The starting design was an antibody Fv, a heavy and a light variable domain, set against a bacterial protein: the cytotoxic translational repressor of a toxin-antitoxin stability system.

Target sequence: MKWIIETTKKAGKQLNKLPESARLAYFTLAKEMELYGPYRTNWQHYGKLKNSDDCYHCHIVSGKPTYVVCWEIQDKKLKILEVYYVGTHENVPY

Starting design: VH: EVQLVESGGGLVQPGGSLRLSCAASGFTFDDSRMVWVRQAPGKGLEWVAFINWNNDRTYYADTMKGRFTISRDNSKNTLYLQMNSLRAEDTAVYYCTRLGMIGKILGVWGQGTLVTVSS VL: DIQMTQSPSSLSASVGDRVTITCSASSSVRYVYWYQQKPGKSPKPWIYRDNNLESGVPSRFSGSGSGTDFTLTISSLQPEDFATYYCQHSYSYPYTFGQGTKVEIK

A model of the two together, with the target as the first chain:
Amino acid sequence: MKWIIETTKKAGKQLNKLPESARLAYFTLAKEMELYGPYRTNWQHYGKLKNSDDCYHCHIVSGKPTYVVCWEIQDKKLKILEVYYVGTHENVPY
Amino acid sequence: EVQLVESGGGLVQPGGSLRLSCAASGFTFDDSRMVWVRQAPGKGLEWVAFINWNNDRTYYADTMKGRFTISRDNSKNTLYLQMNSLRAEDTAVYYCTRLGMIGKILGVWGQGTLVTVSS
Amino acid sequence: DIQMTQSPSSLSASVGDRVTITCSASSSVRYVYWYQQKPGKSPKPWIYRDNNLESGVPSRFSGSGSGTDFTLTISSLQPEDFATYYCQHSYSYPYTFGQGTKVEIK
């Protein structure tokens, strides 16, 4: 057991609205973060968000539309991160 | 007008119990992370307990572990702290605080409620 | 738990003085946050992520540092700046505070 992946209530609702391909890509990302942590340099457009404490993002589906996931590291000892956005690139909170 | 209002403080004897409440308004409480912080008279700030947007994950400072329970009722926009087996060193003003929605600063504070543990 | 140690515990200074408060962590943390508290009042968030001032915080305040050592600086102390300042880390729960630095009128 490596990392605990939490979601905000809002992100949970966003996950429920994803098309199947995007939802499957999200769960692949979430499983990688659970096993190997929040630093997902192998994902497209992965990076730390400017003007953030420990917020990161990546693209999970490229296309029309492009789908993006944003997460924040909450606790580095207990290995807790929280996904706070899952949705289209047009509506990202950054 | 984001507000947090604590209540339930008072005088209690050592070994006693007390339940603090914190009424929240002006923000989405049921998708917030909440913290109790206390301050003994003339002393500094001390983190007490944390709870995520639901009741699934809590964390306590070691000195309170087993004696204090943080909880929330999202239908009432209310945060709670149940304090048992109180000791004189638990005498403090107890603040209800909100951890930032994106980020980790304690951005919203109530005015606090005083708990005095004395015989 | 990570211990945060502030220095000095208190200081006396005159209006116009440059004031520096230090905060040392017992192990490496990434960022510190600063709070201002006046007597009888709740703490106010003041500086986040080292040197990002909260809304309404005067530009005479600044933060710096990395790893284990962080500072809050007031370039020219004003009467409204007399308060107690707390640092806090956010590396892991509990997000402990320093013991505070009281800034008093000389």

Residues are numbered sequentially along each chain, not by an antibody scheme. All structures were predicted, and each effect came from comparing modelled interfaces rather than from measurement.

Let's look at how the design sat. The first two heavy loops lay along the target's early strand and the beginning of a helix, from I4 to K10. The third heavy loop reached target D53, E72 and Y84. The light chain covered two target loops, one around D53 and the other around K76. Each variant was made from the best design so far, which I'll call the baseline.

## Light S92K

The first replacement, light S92K, was computed to be strongly unfavorable. The serine, in the third light loop, had rested against target K77. With lysine there, no reliable pose emerged, so we have no new contacts to read. A long positive side chain beside target K76 and K77 could plausibly have brought repulsion and crowding. The starting design remained the baseline.

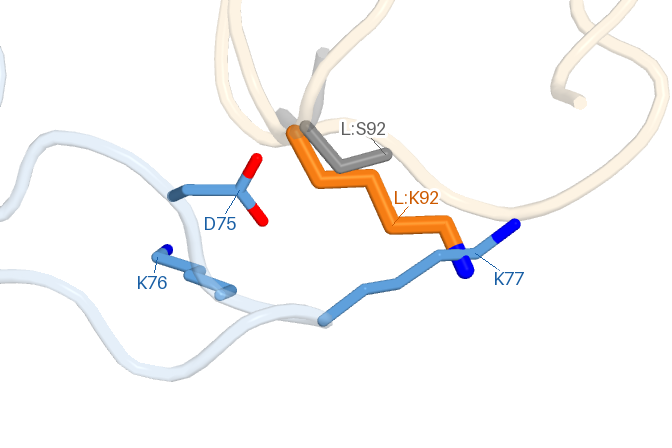
Light S92K near target D75, K76 and K77, with the variant laid onto the earlier pose, the old side chain gray, the new one orange and the target blue. These views use one predicted model apiece and draw its polar contacts as dashes; the text counts only contacts that most of the models share.

## Heavy L99N

With heavy L99N, predicted affinity fell. Neither side chain at this position in the third heavy loop made lasting contact with the target, and heavy K104 actually gained packing against target Q74. The contacts don't explain the loss, though leucine may have helped shape the loop. It stayed.

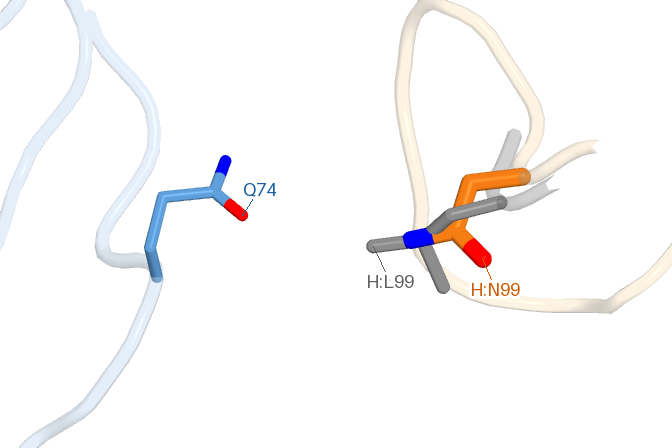
Heavy L99N, shown with target Q74.

## Heavy G103T

Farther along that loop, heavy G103T was expected to help. The glycine backbone had hydrogen-bonded to target E72, whereas threonine only grazed target D53. But look at the neighbors: heavy M101 now packed against target Y84, and heavy I102 gained packing on target S52 and a backbone-to-backbone hydrogen bond with D53.

Some polar contacts went, including the salt bridge from heavy K104 to target D54. Threonine allows fewer backbone shapes than glycine, so it may have settled the loop into a better fit. This variant became the baseline.

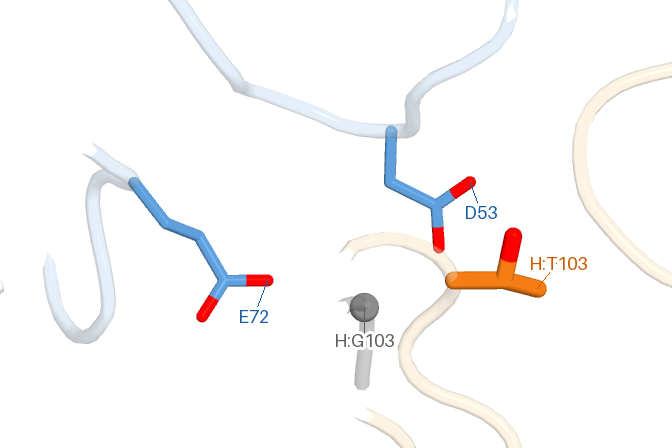
Heavy G103T, shown with target D53 and E72.

## Heavy I102G

Next door, heavy I102G raised predicted affinity. Isoleucine had packed against target S52, C55 and Y84. Glycine gave that up but kept the backbone hydrogen bonds to target D53 and E72. Meanwhile, heavy M101 gained packing on E72, heavy R33 formed a salt bridge with target E82, and heavy K104 recovered its bridge to D54.

My reading is that the backbone did the useful work here, and removing the side chain let its neighbors seat better. The glycine was carried forward.

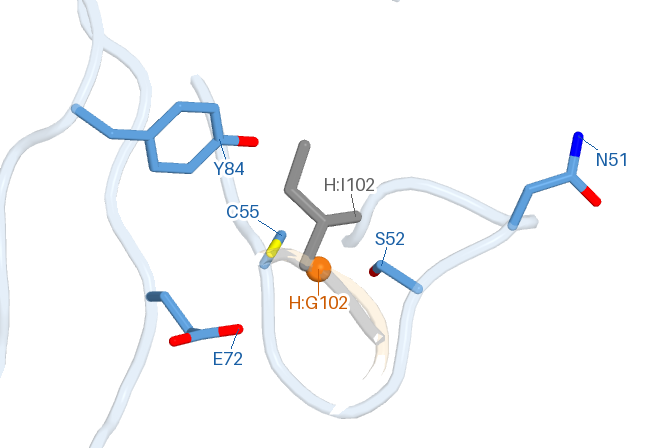
Heavy I102G, shown with target N51, S52, C55, E72 and Y84.

## Heavy F50S and G102D

Together, heavy F50S and heavy G102D were expected to hurt badly. The phenylalanine, in the second heavy loop, had only brushed target Q74, while the glycine had bonded to target D53 and E72. The variant could not be placed with confidence. An aspartate between those acidic residues is a reasonable suspect, but losing the aromatic ring could also have mattered. Neither replacement was kept.

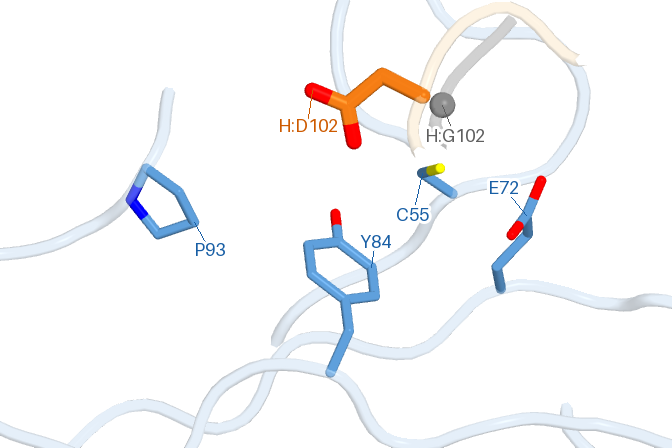
Heavy G102D, shown with target C55, E72, Y84 and P93.

## Heavy W53N and M101E

Predicted affinity dropped steeply with heavy W53N and heavy M101E. Tryptophan had hydrogen-bonded to the backbone of target T7 and packed against T8 and K9; asparagine hardly reached them. Methionine had lain against target E72 and Y84, where glutamate found no stable contact. Heavy G102 also lost its bond to E72.

The pair removed packing at separate sites and put a negative charge near an acidic surface, so we can't apportion the damage. The baseline stood.

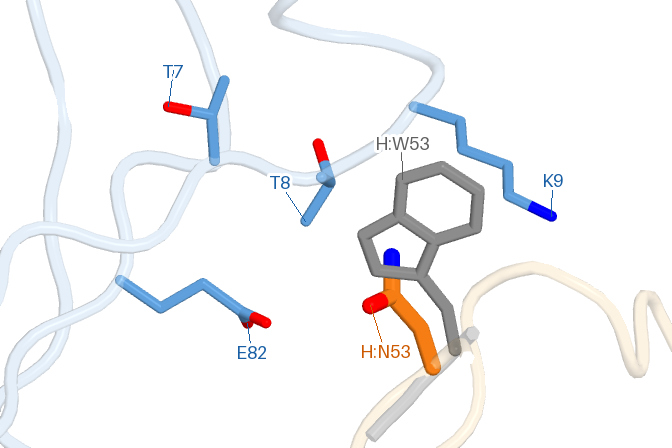
Heavy W53N, shown with target T7, T8, K9 and E82.

## Light Y91D

In the third light loop, light Y91D left predicted affinity about level. Aspartate lost the tyrosine's packing against target K76 but preserved the backbone-to-backbone hydrogen bond with it. That suggested the ring was dispensable, though with nothing gained, it stayed.

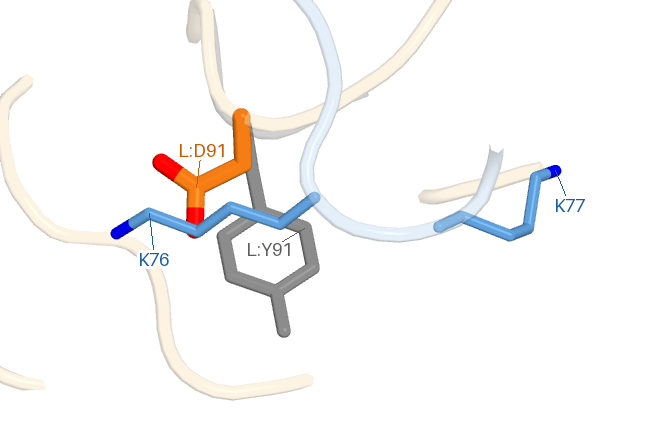
Light Y91D, shown with target K76 and K77.

## Heavy D31G

Heavy D31G, in the first heavy loop, was computed to be highly unfavorable. The aspartate had packed against target T8 and K9 and hydrogen-bonded to the backbone of K9 and K10. Glycine held none of this, and neighboring heavy D30 lost its packing on K9.

Notice that target K9 and K10 begin a helix, where exposed backbone NH groups welcome a carboxylate. Losing such a cap probably explained the drop, which new contacts from light R30 did not offset. The aspartate was retained.

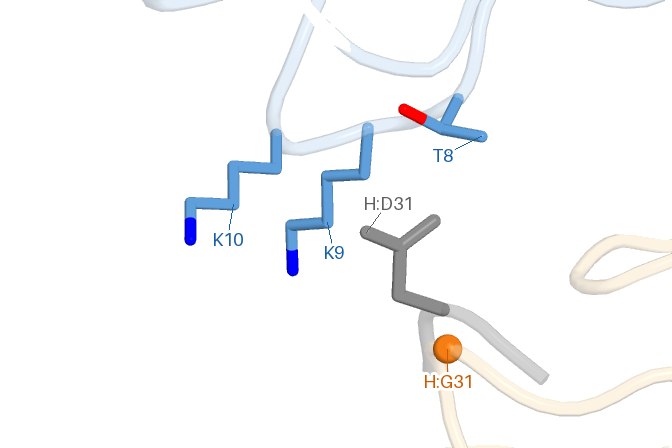
Heavy D31G, shown with target T8, K9 and K10.

## Heavy R57N

In the second heavy loop, heavy R57N was computed to be roughly neutral. Arginine had packed against target I4 and E6 and formed a salt bridge with E6; asparagine kept only the packing on E6. The bridge may have been worth little, or new bonds from light R30 to target D54 and Y56 may have compensated. The baseline did not change.

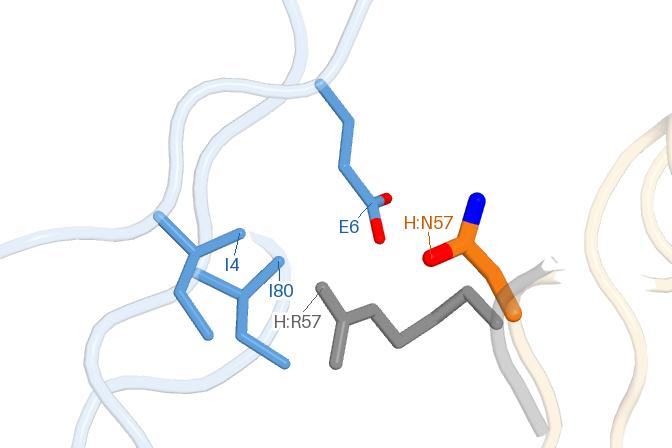
Heavy R57N, shown with target I4, E6 and I80.

## Heavy G100P and light Y93F

Predicted affinity rose when heavy G100P was combined with light Y93F. In the third heavy loop, glycine had made no lasting contact, and proline just skimmed target E72. In the third light loop, phenylalanine traded the tyrosine's hydrogen bond to target Q74 for packing against it, keeping the backbone bond to target D75 but losing the packing there.

Elsewhere, heavy M101 gained packing on target E82 and light Y31 bonded to the backbone of D53, while light R30 took over the D54 salt bridge from heavy K104. Proline may have stiffened its loop usefully, but neither replacement was tested alone. Both entered the baseline.

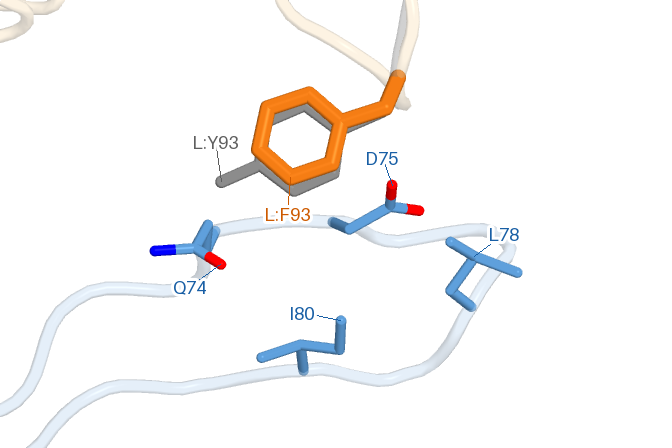
Light Y93F, shown with target Q74, D75, L78 and I80.

## Light Y91D, revisited

On this new baseline, light Y91D made no appreciable difference to predicted affinity. As before, the backbone bond to target K76 survived and the packing went. Light Y31 also lost its bond to the backbone of target D53. The replacement was not adopted.

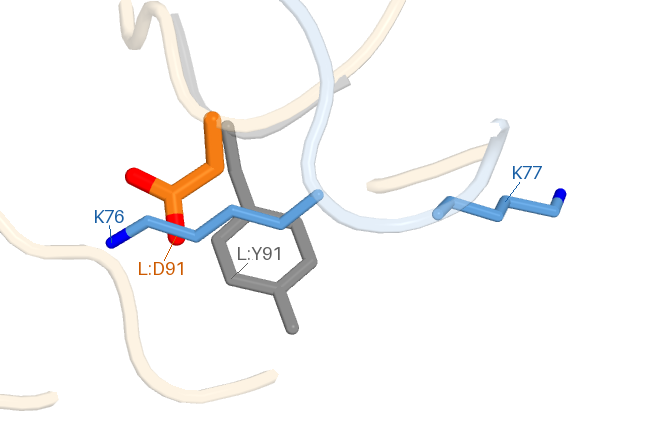
Light Y91D, shown with target K76 and K77.

## Heavy F50H and M101F

Heavy F50H with heavy M101F was expected neither to help nor to hurt. Histidine exchanged packing on target Q74 for a hydrogen bond. Phenylalanine kept the methionine's contacts with target E72, E82 and Y84 and also reached T8, while heavy N52 switched its hydrogen bond from target E6 to Q74. Position 101 evidently had room for a ring, but the pair was set aside.

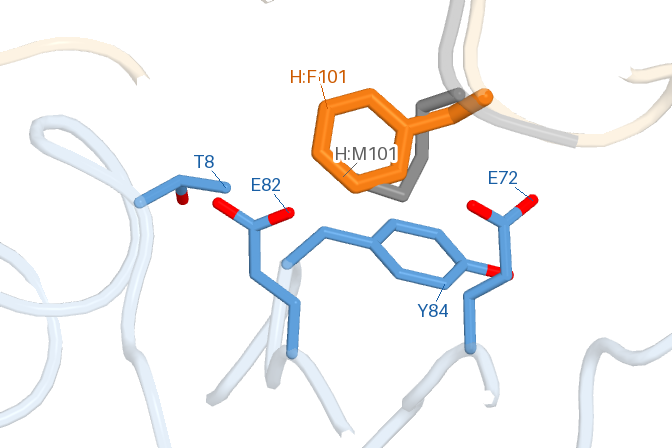
Heavy M101F, shown with target T8, E72, E82 and Y84.

## Light R49T and Y91P

The combination of light R49T and light Y91P was computed to be unfavorable. Arginine, in the second light loop, had stretched across target N51, S52 and D53, forming a salt bridge with D53. The shorter threonine touched and hydrogen-bonded to D53 alone. Proline, which has no backbone NH, lost both the bond and the packing to target K76. Either loss could have been responsible, and we kept the baseline.

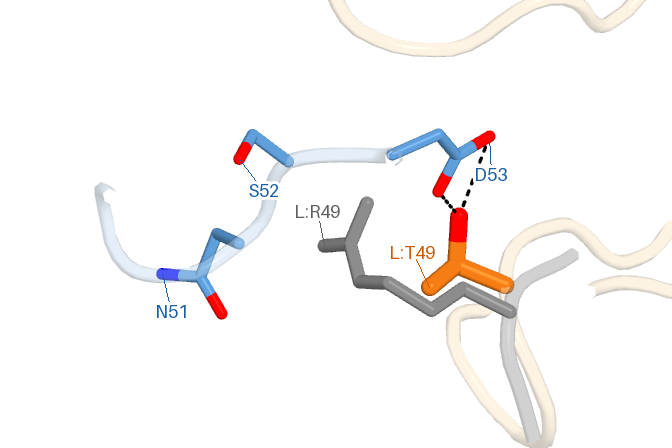
Light R49T, shown with target N51, S52 and D53.

## Light R49Y

With light R49Y alone, predicted affinity held steady. Tyrosine gave up the salt bridge to target D53, yet still covered N51, S52 and D53 and hydrogen-bonded to the backbone of N51 and S52. Reach across this loop may therefore have mattered more than charge. Arginine remained in place.

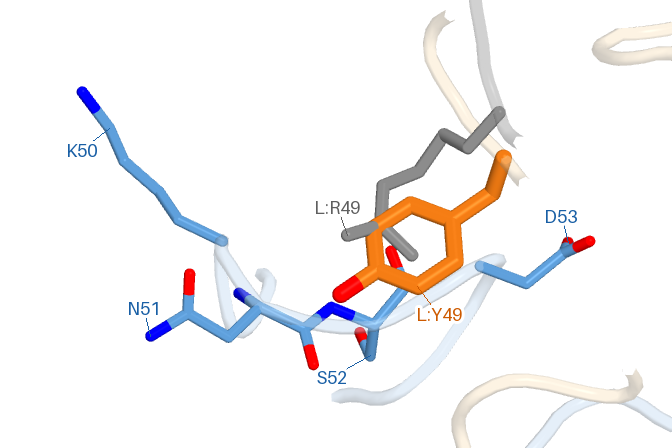
Light R49Y, shown with target K50, N51, S52 and D53.

## Heavy D30S and light Y31K

Heavy D30S plus light Y31K brought a large fall in predicted affinity. Serine lost the aspartate's salt bridge to target K9 and scarcely touched it, and heavy D31 lost its packing on T8 and K9 and its bond to the K9 backbone.

In the first light loop, lysine still packed on target D53 but lost the tyrosine's backbone bond. It gained a salt bridge with D54 at the price of sitting near the like charge of target K76. Weakened contact at the helix would echo heavy D31G, although the lysine may have contributed too. Both were discarded.

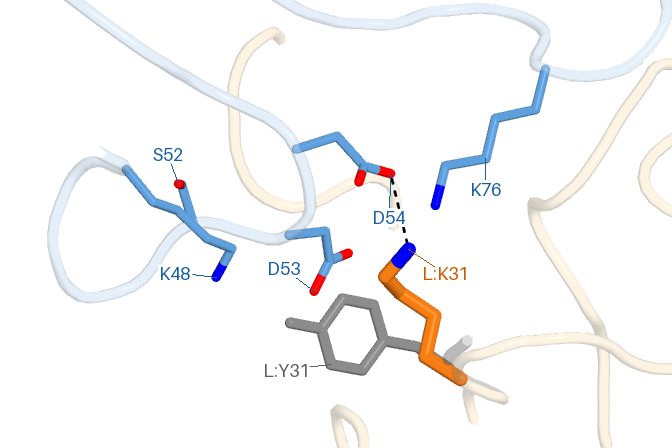
Light Y31K, shown with target K48, S52, D53, D54 and K76.

## Heavy Y59H and light Y91D

Pairing heavy Y59H with light Y91D was computed to be about neutral. In the second heavy loop, tyrosine had packed against target L78, while histidine only brushed L78 and I80. The aspartate lost the ring's packing on target K76 but kept the backbone bond and this time added a salt bridge. Those changes may have balanced, and the baseline stayed.

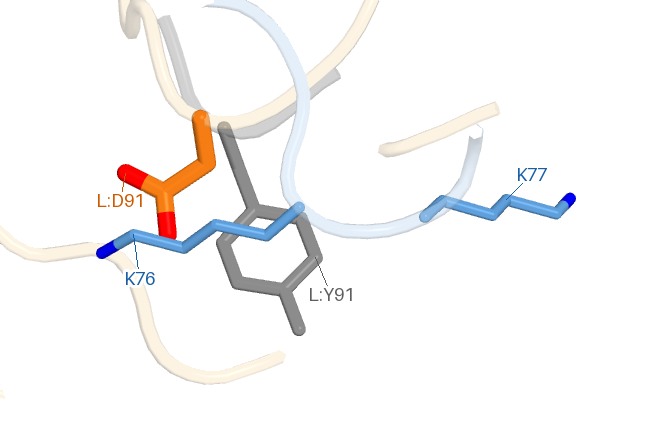
Light Y91D, shown with target K76 and K77.

## Heavy F50H

By itself, heavy F50H left predicted affinity essentially unchanged. Where phenylalanine had packed against target Q74, histidine made only glancing contact, without the hydrogen bond seen earlier. Close packing there seemed to count for little, and the replacement was not carried forward.

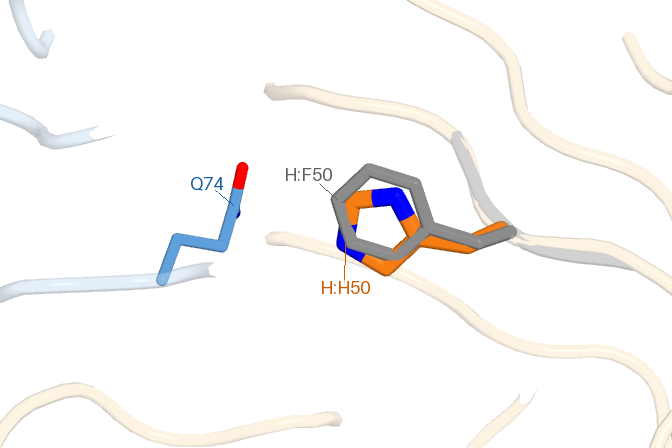
Heavy F50H, shown with target Q74.

## Heavy R57K

Heavy R57K was expected to have little effect. Lysine kept the positive charge and packed on target E6, but lost the salt bridge and the contact with I4. As with asparagine, the design appeared to manage without them. Arginine stayed.

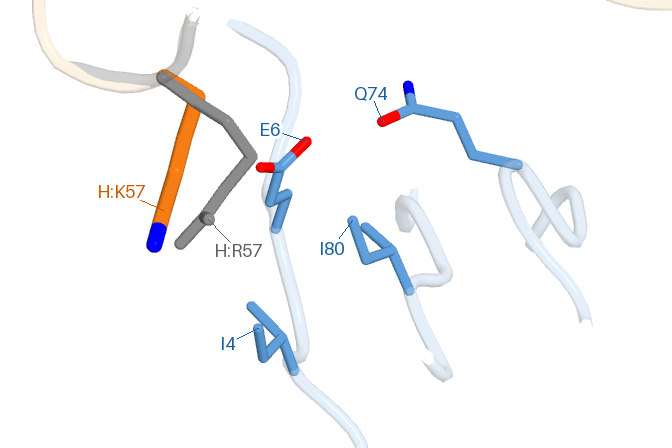
Heavy R57K, shown with target I4, E6, Q74 and I80.

## What the target wanted

The best design carried heavy G100P, I102G and G103T, together with light Y93F. Its interface was confidently modelled, and its predicted affinity was far above that of the start.

Final design: VH: EVQLVESGGGLVQPGGSLRLSCAASGFTFDDSRMVWVRQAPGKGLEWVAFINWNNDRTYYADTMKGRFTISRDNSKNTLYLQMNSLRAEDTAVYYCTRLPMGTKILGVWGQGTLVTVSS VL: DIQMTQSPSSLSASVGDRVTITCSASSSVRYVYWYQQKPGKSPKPWIYRDNNLESGVPSRFSGSGSGTDFTLTISSLQPEDFATYYCQHSYSFPYTFGQGTKVEIK

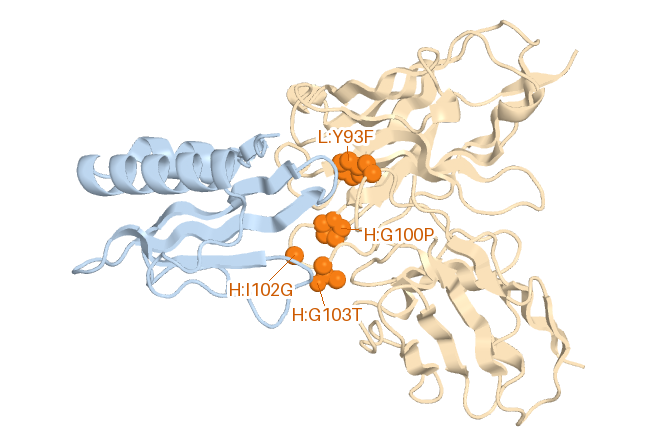
The whole final complex, with the target pale blue, the binder pale orange and the side chains that differ from the start as orange spheres.

So what did the predictions favor? At the start of the target's helix, they favored acidic side chains, most clearly heavy D31 against the backbone of K9 and K10. The supporting evidence for heavy D30 and the broad ring of heavy W53 came only from paired replacements.

Against target D53, E72, E82 and Y84, they favored a well-seated third heavy loop: leucine at 99, a sizeable nonpolar side chain at 101, glycine at 102 and threonine at 103, with heavy R33 supplying positive charge nearby. Proline at heavy 100 and phenylalanine at light 93 were favored as a pair.

On the light chain, the predictions suggested keeping a long side chain at 49, arginine or tyrosine, across target N51 to D53, and a backbone at 91 able to bond with target K76. Heavy 50 tolerated histidine, and heavy 57 accepted asparagine or lysine.

The clearest things to avoid were stripping the side chain from heavy 31 and placing lysine at light 92, beside the target's own lysines. Less certainly, since these came in pairs, the predictions argued against lysine at light 31, proline at light 91, and acidic side chains at heavy 101 or 102, facing the target's acidic patch.